User: The target is flagellar assembly factor FliW from Carboxydothermus hydrogenoformans: MFILRLFSPAFGEIEADESQIFSFPEGLPGFSHLKKFLLIRHRDNSPFFFLIAIDEPEIYFILIEPSRLLADYHVELSCEQQGLLHLSEETPVLSLNIVRIPPEAKEMIINLKAPVVFNLQEKIARQIILDADYPVRYPIPLSKVKEKADAGTK

The starting antibody Fv is: VH: QVQLVQPGAEVKKPGTSVKLSCKASGGTFSDYAIHWVRQAPGQGLEWIGLIIPIYGTANYAQKFQGRATLTVDKSTSTAYMELSSLRSEDTAVYYCAREDMHWGLKQKWGMDVWGQGTLLTVSS VL: DIVMTQSPDSLAMSLGERVTLNCKASQSVDDYLSWYQQKPGQSPKLLIYHASYRATGVPDRFSGSGSATDFTLTISSVQAEDVADYHCQQYYKYPYTFGQGTKLEIK

The two are predicted to dock like this:
């Protein structure tokens, strides 16, 4: 077993295994040069994840699993998008959305238009722009996240 | 240092269309929203809409829905606003402005870089 | 649409006085509010974002406060270069909207 050790100004020293590392062939918008990210869950049963750039670990993103909060939100990929992620019907997939959480805000902003989709088998990921008319900036109360996390931890 | 470059003035007759440009120079704007805001003489600021170049999505104030069209040419880092069926009430300075779309814990909010504006005069 | 109402419409102040400008939203905008300064003949300049955070290069005599529907911009000791129009703007929900502005002059 190989453990990755990484220092991030925001998170300190991080120990993670290779299964948490994802290749981003095209990076992320504004960060196309960053090709490898560490994905860690905020804590057990939290809907939040952190996506930390391995080569520049001061750069990170906060992601949320929308299925626990937004029952009507559906990530539907085109055939081309499925091909870019090497997806078949049996491929395990995780879809997360980038959020902005201003200090002291009561609501966070979710980018519903462009989820980050992870191929959990091949460990590749890409930010996908959905065809559906979802908003790039969708406000949602942080209290709703706490209520869903408490209800879902069981 | 990023600058948003706009032409200084345009003169148009009522009933015609205008296409205003806003060129980003000195950096990328792929991770920014580009807003369009106008100001009639002696009046306050009026938000027209925004476009996010990476996503090609645009949102408009209802007053401009159907008359304004926001587009982007990613290869030249230039945003455009086309306004049709011009009337004298459209006489205003038209600004483009950039908002940081960087997602994470450390960012500035708001329109932090503005063009100098294009004065559009609509008169017969 | 969320209506932003500023008060007063205009004011004239002596140098060094404390200035308070008000902005009221027709519904809660949480802390998603910014303040812009527009000097005569110039484009707007961001002063305050997220209700209370100063933009880069903004003097610390400028401060913002408030949340939800009631916001203030305070200039602790007004200077001659502060002659401008001041605009609040909500960015909580589309369409984004500005207040009508407050004109500050030095008497």
């Amino acid at each position: 077993m190989f453990i990755l050790r990484l220092f991030s100004p925001a998170f300190g020293e991080i120990e993670a295994d290779e299964s948490q590392i994802f290749s981003f062939p095209e990076g992320l918008p504004g960060f196309s040069h960053l090709k490898k990210f560490l994905l860690i869950r905020h804590r057990d049963n939290s809907p939040f994840f952190f996506l930390i750039a391995i080569d520049e670990p001061e750069i990170y993103f906060i992601l949320i699993e929308p299925s626990r909060l937004l029952a009507d939100y559906h990530v539907e990929l085109s055939c081309e998008q499925q091909g870019l992620l090497h997806l078949s019907e049996e491929t395990p997939v995780l879809s997360l959305n980038i959020v902005r959480i201003p200090p002291e805000a009561k609501e966070m902003i979710i980018n519903l238009k462009a989820p980050v989709v992870f191929n959990l088998q091949e460990k590749i990921a890409r930010q996908i722009i959905l065809d559906a008319d979802y908003p790039v900036r969708y406000p949602i109360p942080l209290s709703k996240v706490k209520e869903k996390a408490d209800a879902g931890t069981k | 240092q990023v600058q948003l470059v706009q032409p200084g003035a345009e003169v148009k007759k009522p009933g015609t269309s205008v296409k205003l440009s806003c060129k980003a120079s000195g950096g990328t704007f792929s991770d920014y929203a580009i807003h369009w805001v106008r100001q009639a003489p002696g009046q306050g600021l009026e938000w027209i809409g925004l476009i996010i170049p990476i996503y090609g999505t645009a949102n408009y104030a209802q007053k401009f829905q159907g008359r304004a069209t926001l587009t982007v040419d990613k290869s030249t880092s230039t945003a455009y606003m086309e306004l049709s069926s011009l009337r004298s009430e459209d006489t205003a300075v038209y600004y483009c402005a950039r908002e940081d779309m960087h997602w994470g814990l450390k960012q500035k909010w708001g329109m932090d870089v503005w063009g100098q504006g294009t004065l559009l005069t609509v008169s017969s | 649409d969320i209506v932003m109402t500023q008060s007063p419409d205009s004011l004239a102040m002596s140098l060094g006085e404390r200035v308070t400008l008000n902005c009221k939203a027709s519904q809660s905008v949480d802390d998603y509010l910014s303040w812009y300064q527009q000097k005569p003949g110039q484009s707007p300049k961001l002063l305050i974002y997220h209700a209370s955070y100063r933009a880069t290069g903004v003097p610390d005599r400028f401060s913002g406060s408030g949340s939800a529907t009631d916001f203030t911009l305070t200039i602790s000791s007004v200077q001659a270069e502060d002659v401008a129009d001041y605009h609040c703007q909500q960015y909580y929900k589309y369409p984004y909207t500005f207040g009508q502005g407050t004109k500050l002059e030095i008497k």

Expert: Every structure and change in binding discussed here is a computed prediction, not a measurement.

User: Is H:L50->E a predicted upgrade over the starting design? Numbering is sequential along each chain, with H: for heavy, L: for light and no prefix for the target.

Expert: Yes, it's a large predicted upgrade. H:L50, in CDR-H2, has no lasting contact with the target, whereas glutamate forms a salt bridge with R137, in a target loop. Pairing that positive charge probably explains much of the gain, though CDR-H3 also adds contacts, including a salt bridge from H:E99 to R100. This variant becomes the working design.

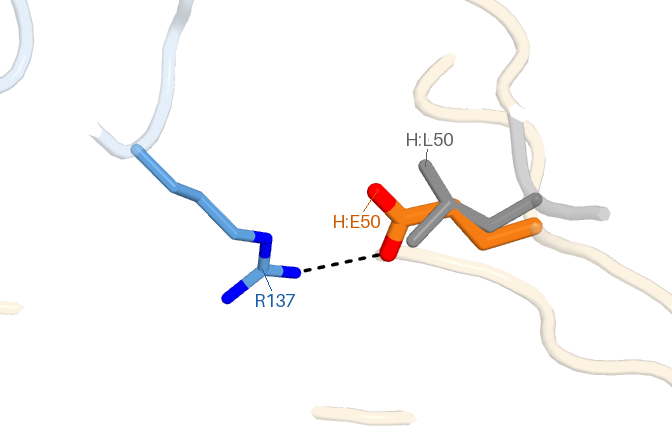
H:L50->E beside R137, with the old side chain gray, the new one orange and the target blue. The close-ups each come from a single predicted structure, whose polar contacts are dashed; only those that persist from model to model count as bonds in the text.

User: Is the H:H102->Q/L:D31->F variant expected to retain less affinity than the working design?

Expert: Yes, it's expected to retain slightly less. In CDR-H3, glutamine keeps histidine's contacts with G30 and F31, and its backbone hydrogen-bonds to R100. In CDR-L1, phenylalanine rests against E104 and A105, which aspartate only grazes. Elsewhere, H:Q107 loses a hydrogen bond to the I101 backbone. The small loss can't be assigned to either edit, and neither is kept.

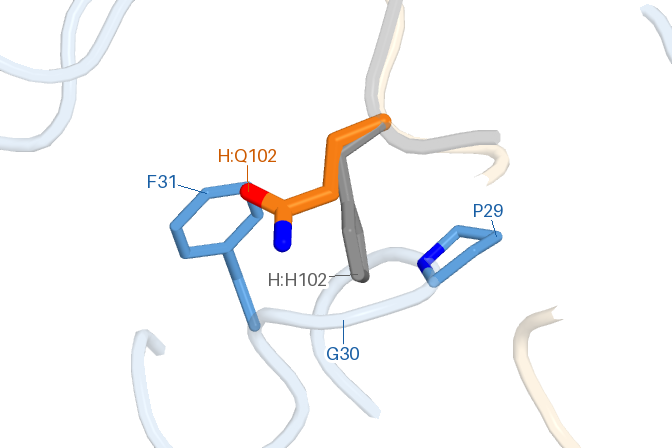
H:H102->Q with target residues P29, G30 and F31.

User: How does modelled binding shift, if at all, with L:D30->S?

Expert: It doesn't shift appreciably in the model. This CDR-L1 aspartate lies against A105 and K106 and hydrogen-bonds to the backbone of K106 and E107, while serine merely brushes E107. Those bonds may be worth little, or new heavy-chain contacts may compensate. The working design keeps L:D30.

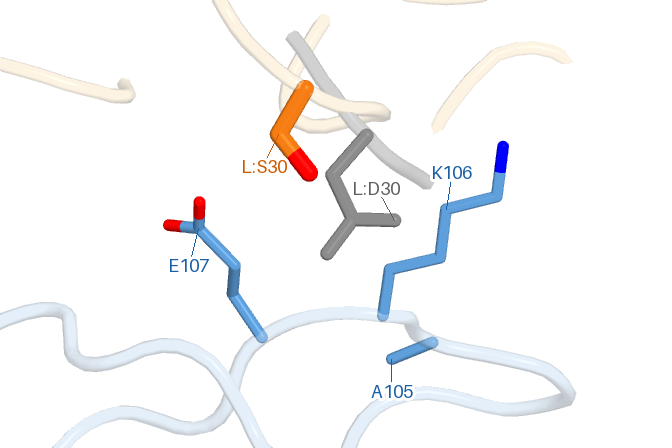
L:D30->S with target residues A105, K106 and E107.

User: Is the L:D31->R/L:Y96->W variant an improvement over the working design?

Expert: Yes, a predicted improvement. Where L:D31 hardly reaches E104 and A105, arginine settles against both, forms a salt bridge with E104 and hydrogen-bonds to the P103 backbone. In CDR-L3, tryptophan trades tyrosine's hydrogen bond to R137 for packing against it. A long positive side chain plausibly suits E104, and a broad ring suits R137, but their shares can't be separated. Both edits carry forward.

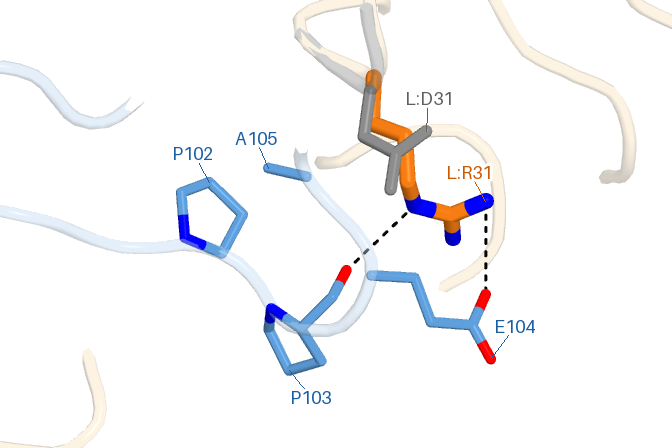
L:D31->R with the target loop from P102 to A105.

User: Classify the H:E99->N variant's predicted effect as affinity-enhancing, affinity-reducing or neutral.

Expert: Affinity-reducing, by a large predicted margin. This CDR-H3 glutamate forms salt bridges with R100 and R137, whereas the shorter, uncharged asparagine manages only a hydrogen bond to R137. That arginine also loses its bridge to H:E50 and its contact with H:M101, suggesting that the whole arrangement around it is disturbed. H:E99 stays.

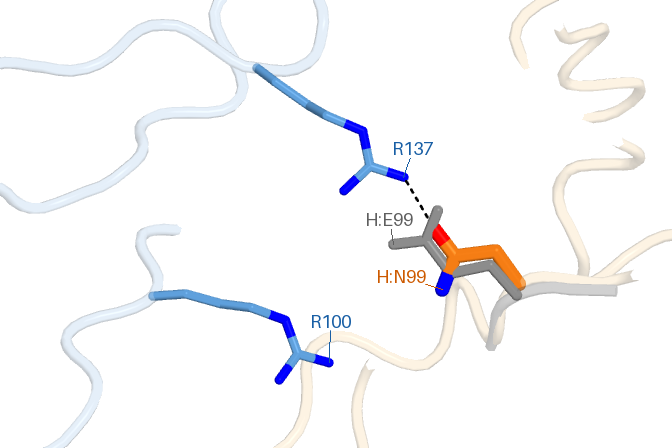
H:E99->N with target residues R100 and R137.

User: Will L:H50->F let the binder engage the target more strongly in the model?

Expert: No, it's predicted to engage about as strongly. This CDR-L2 histidine sits against P102, and phenylalanine extends the contact to P103 and A105. Meanwhile, H:E99 loses its bridge to R100. The extra nonpolar contact seems to bring no net benefit, and the edit is left out.

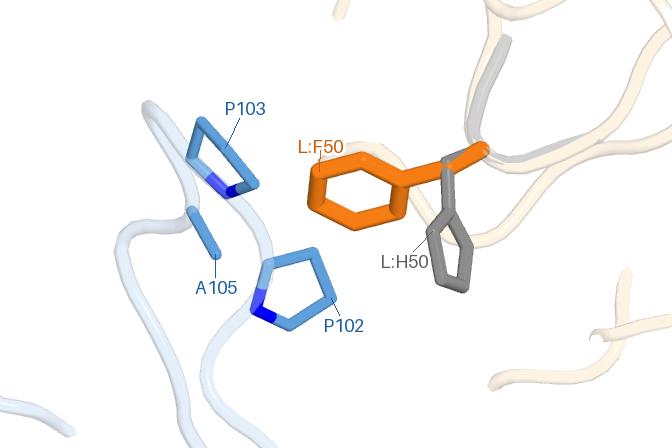
L:H50->F with target residues P102, P103 and A105.

User: Is L:H50->E an upgrade over the working design?

Expert: No, it's a predicted sideways move. Glutamate touches P102 as histidine does, but its charge finds no partner on the target, which may be why little changes. The working design is unaltered.

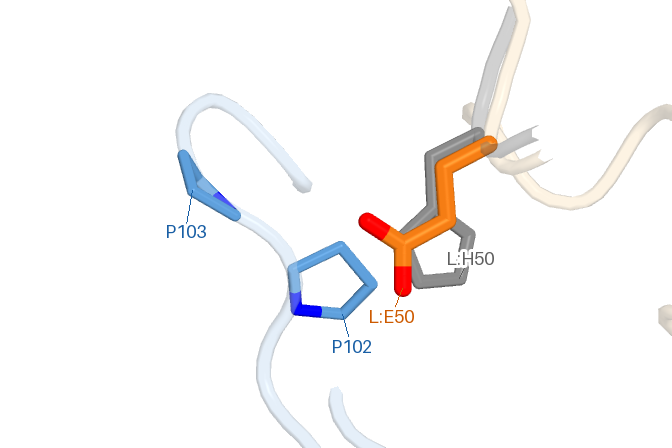
L:H50->E with target residues P102 and P103.

User: Does the L:H50->D variant retain less predicted affinity than the working design?

Expert: No, it's predicted to hold more. Aspartate preserves the P102 contact and adds a salt bridge to R100, on a target strand, while H:E99 gives up its own bridge to that arginine. Since glutamate at L:50 carries the same charge without helping, the benefit probably depends on where the shorter side chain places it. L:D50 joins the working design.

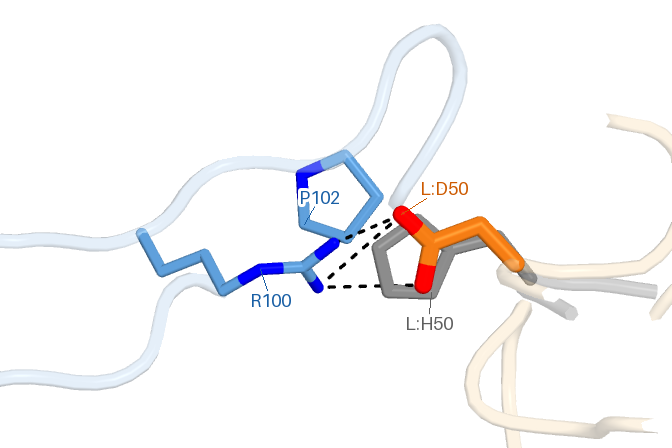
L:H50->D with target residues R100 and P102.

User: Can you tell me how computed binding shifts, if at all, with H:L105->T?

Expert: Computed binding stays about level. This CDR-H3 leucine leans on I59. Threonine keeps that contact, hydrogen-bonds through its hydroxyl to the backbone of E58 and Y60, and pairs its own backbone with that of Y60. Losses nearby, including H:W103's contact with V99, may offset the new bonds. The edit isn't kept.

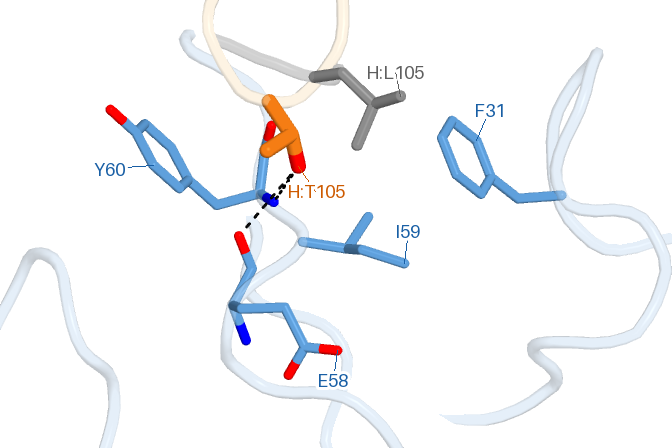
H:L105->T with target residues F31, E58, I59 and Y60.

User: Is the H:L105->A variant an improvement over the working design?

Expert: No, it's predicted to be on par. Alanine gives up leucine's contact with I59, sits against Y60 and I62, and makes a backbone-to-backbone hydrogen bond with Y60. Leucine's bulk therefore looks dispensable, but the working design stays as it is.

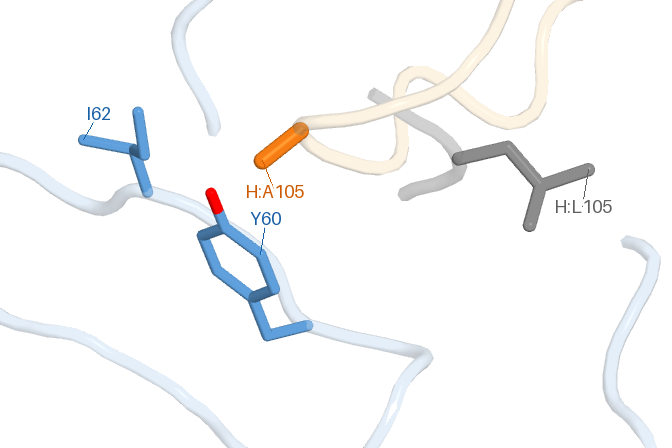
H:L105->A with target residues Y60 and I62, the old binder laid onto the new pose.

User: How would you classify H:L105->S for predicted affinity: enhancing, reducing or neutral?

Expert: Slightly affinity-enhancing, by prediction. Serine exchanges the I59 contact for one with Y60, makes the same backbone pairing, and hydrogen-bonds through its hydroxyl to the backbone of E58 and Y60. A small polar side chain may suit this accessible stretch of backbone. Threonine makes those bonds too, however, so they don't fully explain serine's edge. H:S105 carries forward.

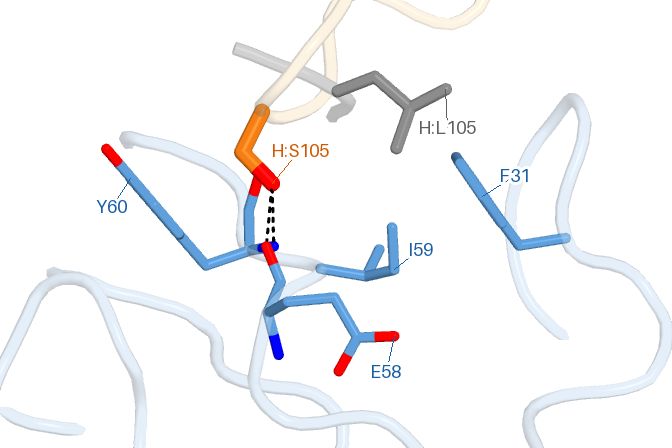
H:L105->S with target residues F31, E58, I59 and Y60.

User: Is H:M101->Q/H:S105->V expected to let the binder engage the target more strongly?

Expert: No, about as strongly in the model. In CDR-H3, methionine rests against R137, whereas glutamine only skims it and V136. Valine loses serine's hydroxyl bonds but keeps the backbone pairing and spreads across Y60, F61 and I62. H:E50 also loses its bridge to R137. Added packing may balance these losses, though neither edit is tested alone. Neither is kept.

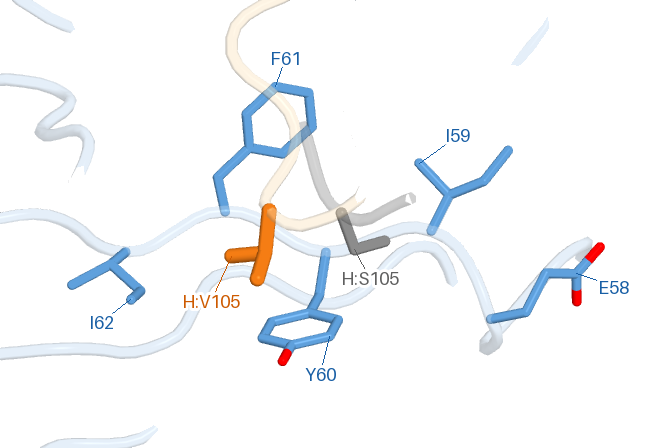
H:S105->V with target residues E58 through I62.

User: Is H:E50->D/H:W103->L an upgrade over the working design?

Expert: No, it's a slight predicted downgrade. Aspartate preserves the salt bridge with R137. In CDR-H3, tryptophan spans I98, V99, I109, I110, N111 and R137, while leucine reaches only F61 and I98. Reduced coverage of this largely nonpolar surface is a plausible cause, but the shorter acid could also matter. Both edits are dropped.

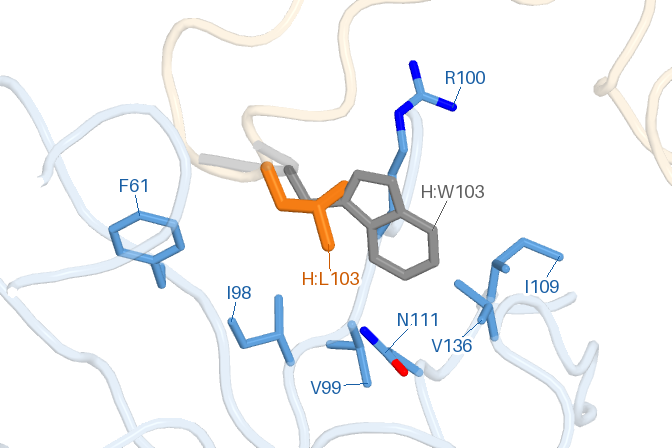
H:W103->L with target residues including F61, I98, V99, I109 and N111.

User: Does the H:D31->F/H:W103->Y variant retain less modelled affinity than the working design?

Expert: No, it's modelled to retain about the same. In CDR-H1, phenylalanine keeps aspartate's contacts with P29 and G30 but loses the hydrogen bond to the G30 backbone. Tyrosine touches just I98 and R100, a narrower footprint than tryptophan's. A smaller aromatic ring may suffice, or the edits may offset each other; the contacts don't settle it. Neither carries forward.

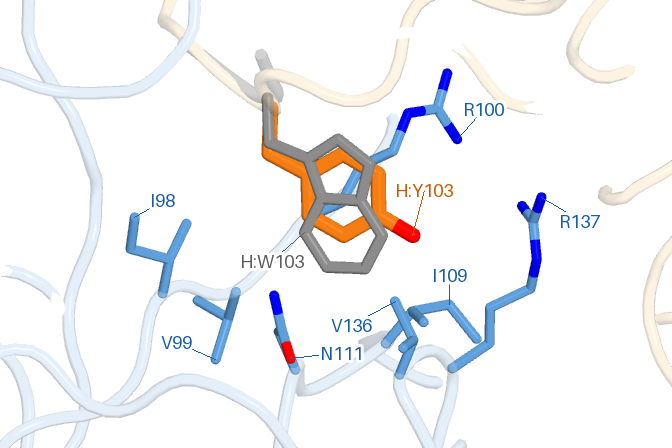
H:W103->Y with target residues including I98, V99, R100, I109 and R137.

User: Which design comes out best overall?

Expert: The one carrying H:L50->E/H:L105->S/L:D31->R/L:H50->D/L:Y96->W. It is predicted to bind far better than the start, and its interface is modelled with confidence.

Its sequence is: VH: QVQLVQPGAEVKKPGTSVKLSCKASGGTFSDYAIHWVRQAPGQGLEWIGEIIPIYGTANYAQKFQGRATLTVDKSTSTAYMELSSLRSEDTAVYYCAREDMHWGSKQKWGMDVWGQGTLLTVSS VL: DIVMTQSPDSLAMSLGERVTLNCKASQSVDRYLSWYQQKPGQSPKLLIYDASYRATGVPDRFSGSGSATDFTLTISSVQAEDVADYHCQQYYKYPWTFGQGTKLEIK

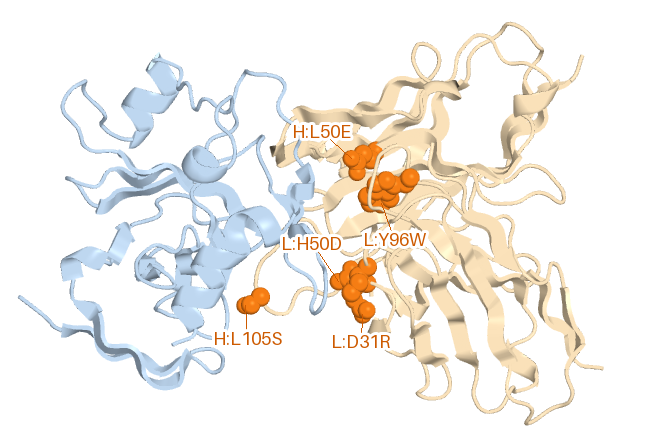
The whole final complex, with the target pale blue, the binder pale orange and side chains that differ from the start as orange spheres.

User: What does this target want from a binder?

Expert: Above all, the predictions favor well-placed acids facing its arginines: glutamates at H:50 and H:99 for R137, and aspartate at L:50 for R100. They also favor, as a pair, arginine at L:31 opposite E104 and tryptophan at L:96 against R137.

Around those charges, aromatic side chains cover nonpolar surface. H:W103 lies across I98, V99 and I109, although a variant with tyrosine there holds level. H:Y55 covers I129 and V136, and L:Y32 covers P102 and I109, but no edit tests either. H:105 is tolerant, with a slight preference for serine, and L:30 accepts serine without evident cost.

The predictions argue most strongly against leucine at H:50 or asparagine at H:99. They mildly disfavor the pairs H:H102->Q/L:D31->F and H:E50->D/H:W103->L. They also caution against assuming that extra contact or the appropriate charge is enough: at L:50, phenylalanine and glutamate bring no gain, and only the acid that pairs with R100 comes out ahead.